Interviewer: The target is ribosome-binding factor A from unclassified Candidatus Omnitrophota: MSRLERVAQQLKREISKILLSEVQDPRIGFLTVTNVKVSPDLRVAKVYYTILGDEKLRESTQEGLESATRYIRRLVAHRMKIKFIPEIRFYFDSELTRRLKVDKILDELRDETMEFDKEEDSSEQ

The starting antibody Fv, numbered sequentially along each chain, is: VH: EVQLVESGGGLVQPGGSLRLSCAASGFTLSDYFIHWVRQAPGKGLEWVASILSEYDVTYYADSVKGRFTISADTSKNTAYLQMNSLRAEDTAVYYCARDKTDLFEGNYLAYWGQGTLVTVSS VL: DIQMTQSPSSLSASVGDRVTITCRASQSISILLAWYQQKPGKAPKLLIYSASSLQSGVPSRFSGSRSGTDFTLTISSLQPEDFATYYCQQGFSRLPTFGQGTKVEIK

Folding the sequences together gives this model.
Amino acid sequence: MSRLERVAQQLKREISKILLSEVQDPRIGFLTVTNVKVSPDLRVAKVYYTILGDEKLRESTQEGLESATRYIRRLVAHRMKIKFIPEIRFYFDSELTRRLKVDKILDELRDETMEFDKEEDSSEQ
Amino acid sequence: EVQLVESGGGLVQPGGSLRLSCAASGFTLSDYFIHWVRQAPGKGLEWVASILSEYDVTYYADSVKGRFTISADTSKNTAYLQMNSLRAEDTAVYYCARDKTDLFEGNYLAYWGQGTLVTVSS
Amino acid sequence: DIQMTQSPSSLSASVGDRVTITCRASQSISILLAWYQQKPGKAPKLLIYSASSLQSGVPSRFSGSRSGTDFTLTISSLQPEDFATYYCQQGFSRLPTFGQGTKVEIK
Repeated sequence: MSRLERVAQQLKREISKILLSEVQDPRIGFLTVTNVKVSPDLRVAKVYYTILGDEKLRESTQEGLESATRYIRRLVAHRMKIKFIPEIRFYFDSELTRRLKVDKILDELRDETMEFDKEEDSSEQ
Repeated sequence: EVQLVESGGGLVQPGGSLRLSCAASGFTLSDYFIHWVRQAPGKGLEWVASILSEYDVTYYADSVKGRFTISADTSKNTAYLQMNSLRAEDTAVYYCARDKTDLFEGNYLAYWGQGTLVTVSS
Repeated sequence: DIQMTQSPSSLSASVGDRVTITCRASQSISILLAWYQQKPGKAPKLLIYSASSLQSGVPSRFSGSRSGTDFTLTISSLQPEDFATYYCQQGFSRLPTFGQGTKVEIK
């Protein structure tokens, strides 16, 4: 595992923990950090996240994350003890979210087919 | 098959202590939020505490902060609720429950144990 | 804390009736609402998640809907096995909260 990959994994863990326990912004819904990509010069960390909700929740979550970025960066600096703390930028993981939405729709279609069959069987009882 | 089994309930005097266990099977406990939810006799559901042990994250209801401690032993795939300074109003059936998914996209309690009764008598 | 106000507290209905239970959140919770059914002496059972999504194995006569912070559970044709208490619960915050419950009695 490369040094950049090790730093990215550690950032993912620490940022996830901070978002779960240290950030109290009501605009931020429950979210999952899916990936962290760190620039080779360690100046920028791109933090990708997903959240399942309506568009209003996604928009408010992004606004809250942007507002909390400096606070999160300070907490990361305190916890990781690295000399240069990257600038933290949050990005909604649109690719993973699209896959999750498709999988949910397919599951709902499958369940509807099963419910139709079950409902028919129940009627006959 | 996802299963949760509570144990450790019983009769205890006010001010006493009790430890509840939630043994999990069919999934890795540390990957999911695990919750304790209680129900006083004839009353509604009240969330008590949650843990996500992968990240060492815990949350508590105000009514139990400082008295209850939620924990997990990943080697035993088991969560615990240590209850100290028990009061009569803590009398309830205590359920453990797991979130539907490990994606943290809402606390939907999809899997429940059968519950364990805690009675705190004056 | 996000308060969930559920109504009615109880109702009586006949088999075949359409039953509607409502739940109002004290603030926006997006679609992050669950409905549970609880029968006497048993653990709650998840019926609906994400306001309107039906949990696997739950009969299609159960449905959920949302209008702003108002959420509705509907049983389209009440069956004898639907005698239970129903709870809503917000899954938006780290501190989940439940409605007070609605007891459904079958005549």

Designer: All structures and effects of sequence changes here are inferred from computer predictions rather than measured.

Interviewer: Is heavy-chain p.Tyr59Val and p.Phe104Leu with light-chain p.Phe92Val an upgrade over the starting baseline?

Designer: No, it's a large predicted downgrade. In the baseline, heavy-chain Tyr59 hydrogen-bonds to the target's Leu20 backbone, heavy-chain Phe104 grazes target Phe30, Leu31 and Thr32, and light-chain Phe92 rests on target Leu57. Valine lacks tyrosine's hydroxyl, which may matter, but the variant has no reliable pose.

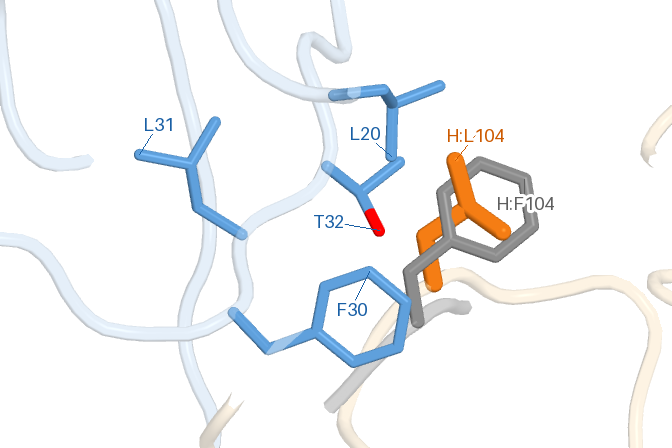
Heavy-chain p.Phe104Leu, old side chain gray and new orange, with target Leu20, Phe30, Leu31 and Thr32 in blue. Throughout, dashed lines are the polar contacts of just the one model drawn; some don't hold up in repeat predictions, and the text doesn't count them.

Interviewer: Does heavy-chain p.Phe104Trp with light-chain p.Ser30Asn and p.Ser50Tyr enhance binding?

Designer: No, it reduces predicted binding, and the new contacts are uncertain. Light-chain Ser30 normally hydrogen-bonds to target Asp54, while light-chain Ser50 has no consistent partner. Every swap adds bulk, so crowding is plausible.

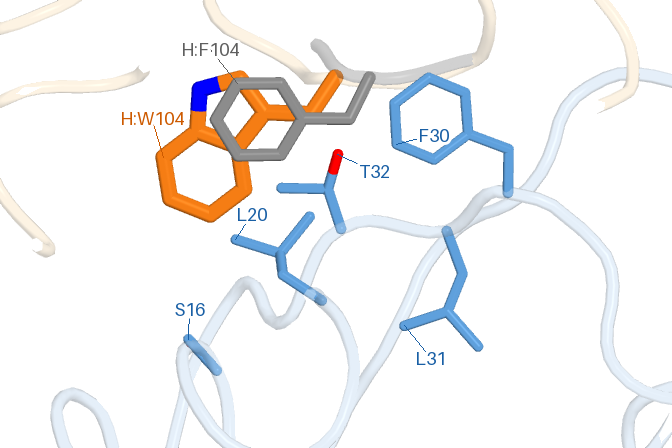
Heavy-chain p.Phe104Trp with target Ser16, Leu20, Phe30 and Thr32.

Interviewer: Characterise the outcome of heavy-chain p.Phe104Trp with light-chain p.Leu32Phe and p.Arg94Lys.

Designer: Severely impaired predicted binding, with no dependable placement. In the baseline, light-chain Leu32 brushes target Leu52 and Leu57, and light-chain Arg94 hydrogen-bonds to the target backbone at Leu19 and Leu20. Lysine keeps the charge, so the larger rings seem likelier causes.

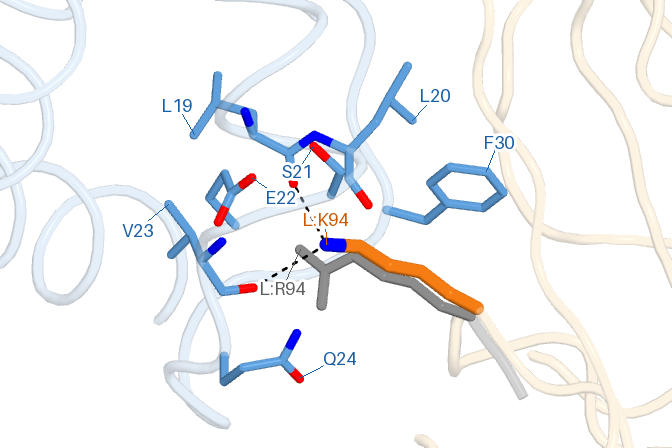
Light-chain p.Arg94Lys with target Leu19, Leu20, Val23 and Phe30.

Interviewer: Is heavy-chain p.Phe104Ile with light-chain p.Ser30Leu and p.Leu32Trp an upgrade?

Designer: No, it's a steep predicted downgrade, and the pose is unresolved. Leucine cannot replace serine's hydroxyl beside target Asp54, and tryptophan may be too large near target Leu52.

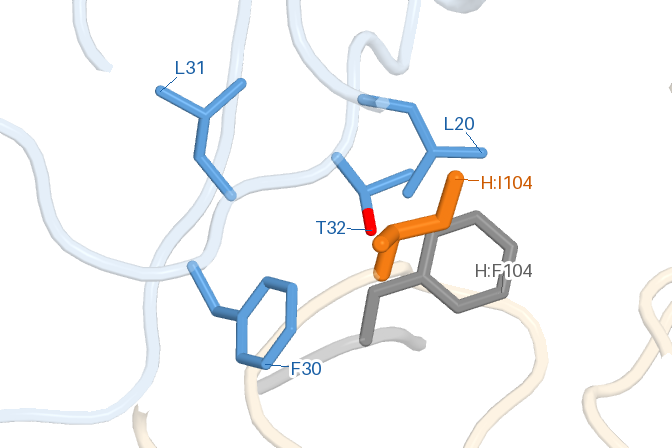
Heavy-chain p.Phe104Ile with target Leu20, Phe30, Leu31 and Thr32.

Interviewer: Does heavy-chain p.Phe104Ala and p.Gly106Ser with light-chain p.Arg94Lys enhance binding?

Designer: Yes, it enhances predicted binding, and all three swaps enter the baseline. Heavy-chain Ala104 sits against target Phe30 and hydrogen-bonds through its backbone to target Thr32, suggesting that a small side chain lets the loop settle closer. Heavy-chain Ser106 only skims the target. Light-chain Lys94 keeps arginine's contacts and adds a hydrogen bond to the target's Val23 backbone.

Elsewhere, light-chain Leu32 now nestles against target Leu52, while light-chain Ser53 loses its bond to target Lys104. No single swap can take the credit.

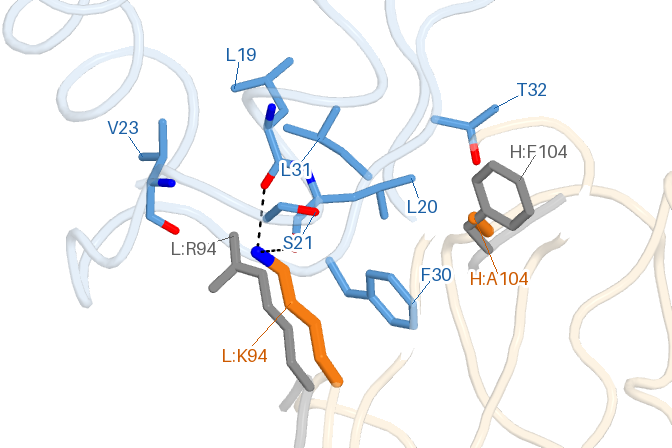
Light-chain p.Arg94Lys and heavy-chain p.Phe104Ala with target Leu19, Leu20, Val23, Phe30 and Thr32.

Interviewer: Characterise the outcome of heavy-chain p.Tyr55Leu.

Designer: Essentially unchanged predicted binding, so the baseline stays. Leucine lies against target Arg13 and Ser16 as tyrosine does, suggesting this CDR-H2 position needs no ring. The salt bridge from heavy-chain Asp56 to target Arg13 disappears without an evident net cost.

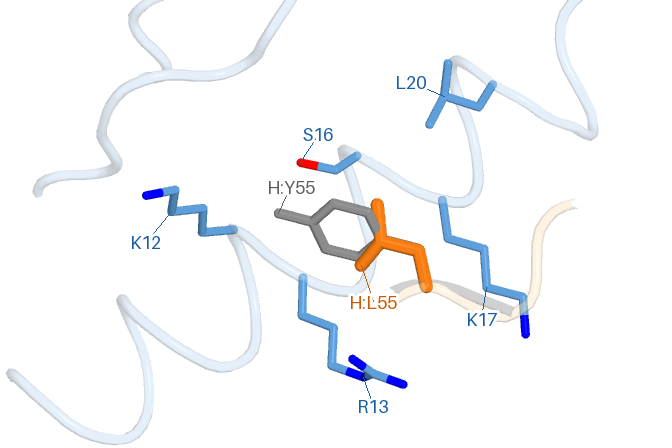
Heavy-chain p.Tyr55Leu with target Arg13, Ser16, Lys17 and Leu20.

Interviewer: Is heavy-chain p.Tyr55Leu and p.Tyr108Phe with light-chain p.Ile31Ser an upgrade?

Designer: Yes, it's a predicted upgrade and becomes the baseline. Heavy-chain Leu55 keeps target Arg13 but loses Ser16, heavy-chain position 108 gives up a faint touch on target Leu52, and light-chain position 31 loosens against target Gly53. These contacts don't explain the gain. Since p.Tyr55Leu alone is neutral, the other swaps or the combination probably matter.

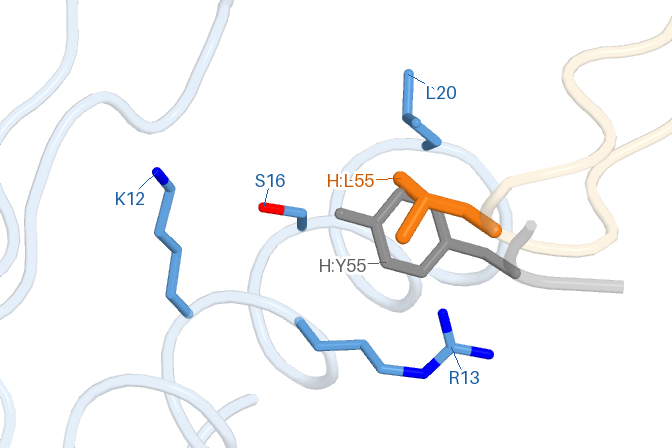
Heavy-chain p.Tyr55Leu with target Lys12, Arg13, Ser16 and Leu20.

Interviewer: Does the step combining heavy-chain p.Leu55Ile, p.Val57Pro and p.Thr101Leu enhance binding?

Designer: No, it sharply reduces predicted binding, leaving no trustworthy pose. In the baseline heavy chain, Leu55 meets target Arg13, Val57 meets target Leu20, and Thr101 has no regular partner. Proline and beta-branched isoleucine restrict the backbone and may distort CDR-H2.

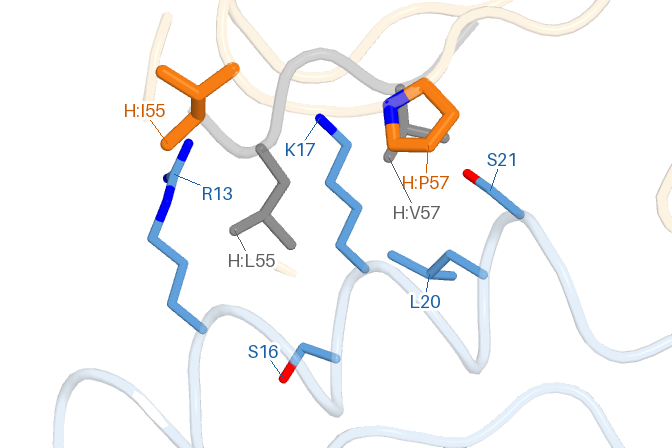
Heavy-chain p.Leu55Ile and p.Val57Pro, overlaid on the baseline pose, with target Arg13, Ser16 and Leu20.

Interviewer: Characterise the outcome of heavy-chain p.Val57Tyr, p.Glu105Leu and p.Asn107Gln.

Designer: Greatly impaired predicted binding, with an uncertain pose. Baseline heavy-chain Glu105 lies along target Thr50, Ile51 and Leu52, and heavy-chain Asn107 against target Phe30. Removing the charge and lengthening the amide may spoil that fit, or tyrosine may crowd target Leu20.

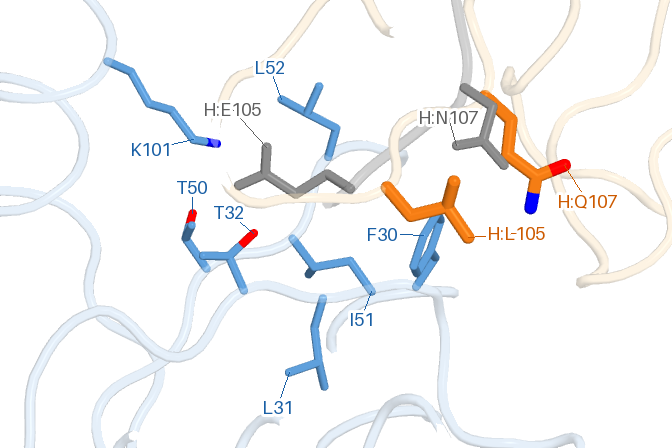
Heavy-chain p.Glu105Leu and p.Asn107Gln, overlaid on the baseline pose, with target Phe30, Thr50, Ile51 and Leu52.

Interviewer: Is heavy-chain p.Ser53Ala an upgrade?

Designer: Yes, it's a predicted upgrade, and it joins the baseline. Neither serine nor alanine consistently touches the target, so contacts offer no explanation. The swap stands alone and earns the credit, perhaps by favoring a useful CDR-H2 shape.

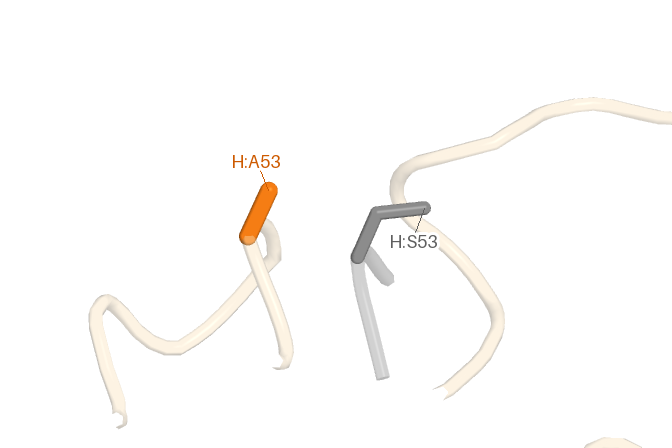
Heavy-chain p.Ser53Ala, with no target residue near enough to draw.

Interviewer: Does heavy-chain p.Leu103Asn and p.Ser106Leu with light-chain p.Ser30His enhance binding?

Designer: No, it greatly reduces predicted binding. Heavy-chain Asn103 and Leu106 firm up light contacts with target Thr32 and Phe30, respectively. But heavy-chain Ala104 loses its hold on those same residues, and heavy-chain Glu105 leaves target Thr50. Light-chain His30 leans on target Lys56 and Leu57 without serine's hydrogen bonds to Asp54. The new packing apparently cannot repay these losses.

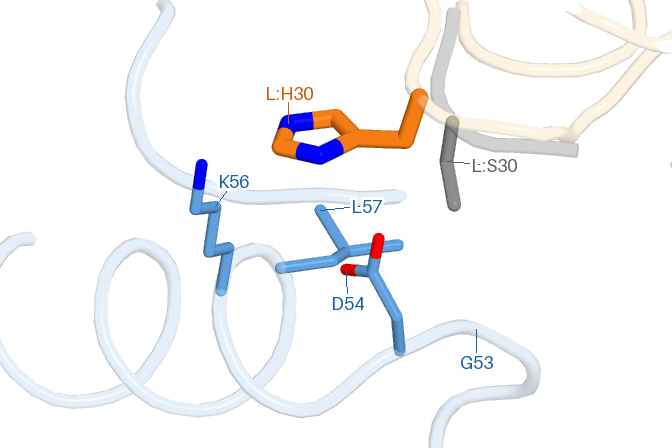
Light-chain p.Ser30His with target Gly53, Asp54, Lys56 and Leu57.

Interviewer: Characterise the outcome of heavy-chain p.Phe33Asn and p.Leu55Tyr with light-chain p.Ser30Val.

Designer: Badly impaired predicted binding, without a settled pose. Heavy-chain Phe33 normally covers target Leu20 and Phe30, a hydrophobic patch that small, polar asparagine probably suits poorly. Valine also removes the hydroxyl facing target Asp54. Restoring tyrosine seems less suspect, given the neutral single swap there.

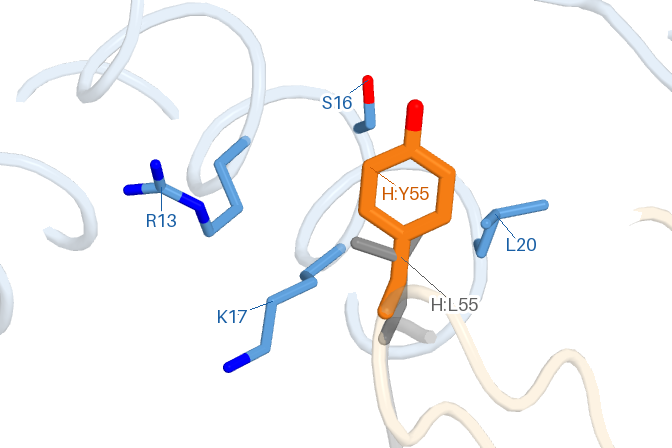
Heavy-chain p.Leu55Tyr with target Arg13, Ser16, Lys17 and Leu20.

Interviewer: Is heavy-chain p.Phe33Tyr and p.Ser106Pro with light-chain p.Phe92Gln an upgrade?

Designer: No, it's a major predicted downgrade. Tyrosine adds a hydroxyl near target Leu20 and Phe30, proline constrains CDR-H3, and glutamine replaces the ring against target Leu57. Any could contribute, but there is no reliable pose to inspect.

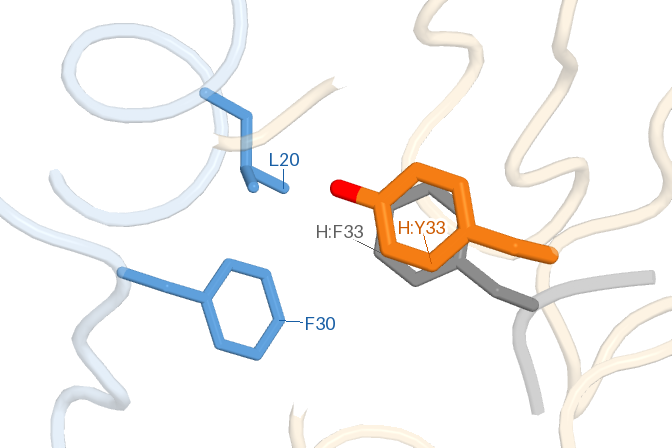
Heavy-chain p.Phe33Tyr with target Leu20 and Phe30.

Interviewer: Does heavy-chain p.Val57Gln and p.Ala104Lys with light-chain p.Leu32Trp enhance binding?

Designer: No, predicted binding falls sharply and the placement becomes doubtful. In the baseline these positions meet target Leu20, Phe30 and Leu52, respectively. Those hydrophobic contacts may not tolerate a polar amide, a long charged chain or a bulky ring.

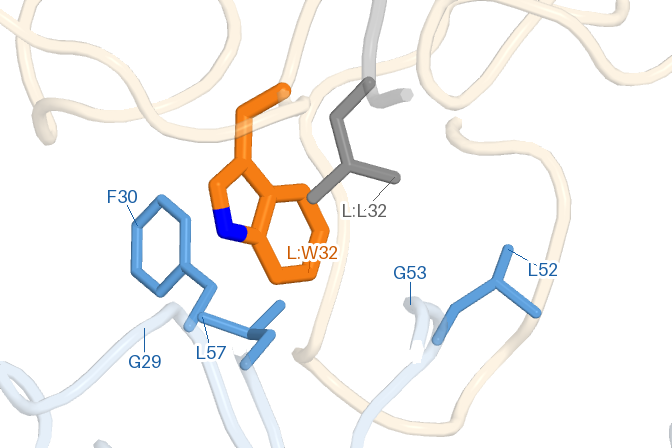
Light-chain p.Leu32Trp with target Phe30, Leu52, Gly53 and Leu57.

Interviewer: Characterise the outcome of heavy-chain p.Val57Met and p.Glu105Phe with light-chain p.Lys94Tyr.

Designer: Strongly impaired predicted binding, with the new contacts unknown. Phenylalanine's side chain cannot hydrogen-bond to target Thr50, a partner of heavy-chain Glu105. Tyrosine is unlikely to reproduce lysine's bonds to the target backbone at Leu19, Leu20 and Val23, and methionine may crowd Leu20.

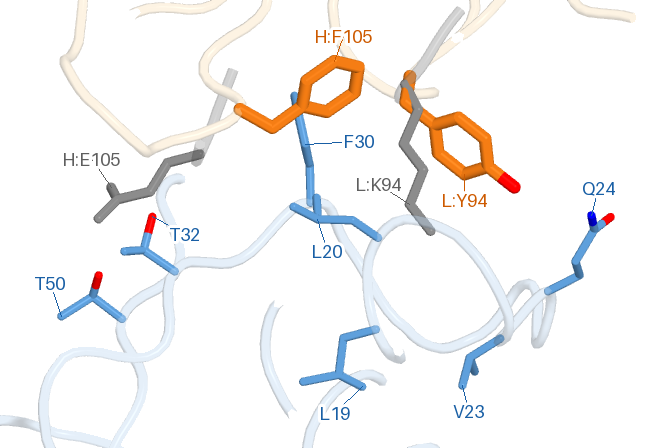
Heavy-chain p.Glu105Phe and light-chain p.Lys94Tyr, overlaid on the baseline pose, with target Leu19, Leu20, Val23, Phe30 and Thr50.

Interviewer: Which design comes out best?

Designer: The one carrying heavy-chain p.Ser53Ala, p.Tyr55Leu, p.Phe104Ala, p.Gly106Ser and p.Tyr108Phe with light-chain p.Ile31Ser and p.Arg94Lys. Its predicted binding is far better than the start's, with moderate confidence in the modelled interface.

Its sequence is: VH: EVQLVESGGGLVQPGGSLRLSCAASGFTLSDYFIHWVRQAPGKGLEWVASILAELDVTYYADSVKGRFTISADTSKNTAYLQMNSLRAEDTAVYYCARDKTDLAESNFLAYWGQGTLVTVSS VL: DIQMTQSPSSLSASVGDRVTITCRASQSISSLLAWYQQKPGKAPKLLIYSASSLQSGVPSRFSGSRSGTDFTLTISSLQPEDFATYYCQQGFSKLPTFGQGTKVEIK

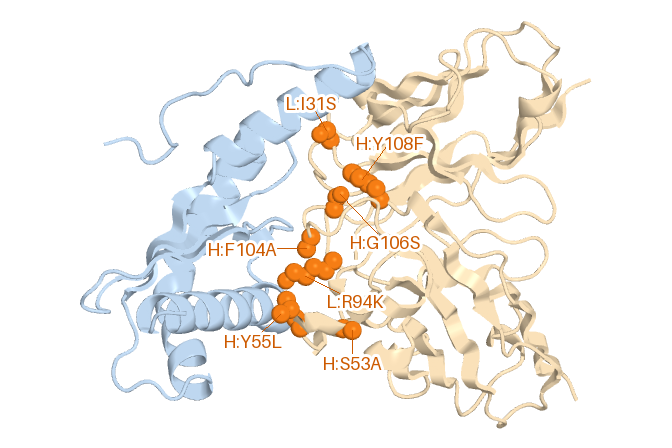
The final complex, target pale blue and binder pale orange, with side chains that differ from the start as orange spheres.

Interviewer: What does this target want from a binder?

Designer: The predictions favor close coverage of target Leu20 and Phe30, supplied on the heavy chain by aromatic Phe33, compact Val57 and Asn107, and small Ala104, whose backbone reaches target Thr32. Hydrophobic light-chain Leu32 and Phe92 cover target Leu52 and Leu57. Beside target Arg13, heavy-chain Glu54 offers a backbone hydrogen bond, and position 55 accepts leucine or tyrosine.

They also favor well-placed polar groups. On the light chain, these are Lys94's amine at the target backbone around Leu20, and Ser30's hydroxyl and Arg66's positive charge at target Asp54. On the heavy chain, Tyr59 bonds to the target's Leu20 backbone and Glu105 to target Thr50. Away from direct contact, alanine is preferred over serine at heavy-chain position 53.

The predictions disfavor bulk at heavy-chain 104, aromatic rings at light-chain 32, prolines at heavy-chain 57 or 106, and replacing light-chain Ser30 or heavy-chain Phe33, Val57 or Glu105. Those warnings all come from combined swaps, so each is an inference. Overall, the favored binder keeps its loops close to the hydrophobic patch while preserving the hydrogen bonds around it.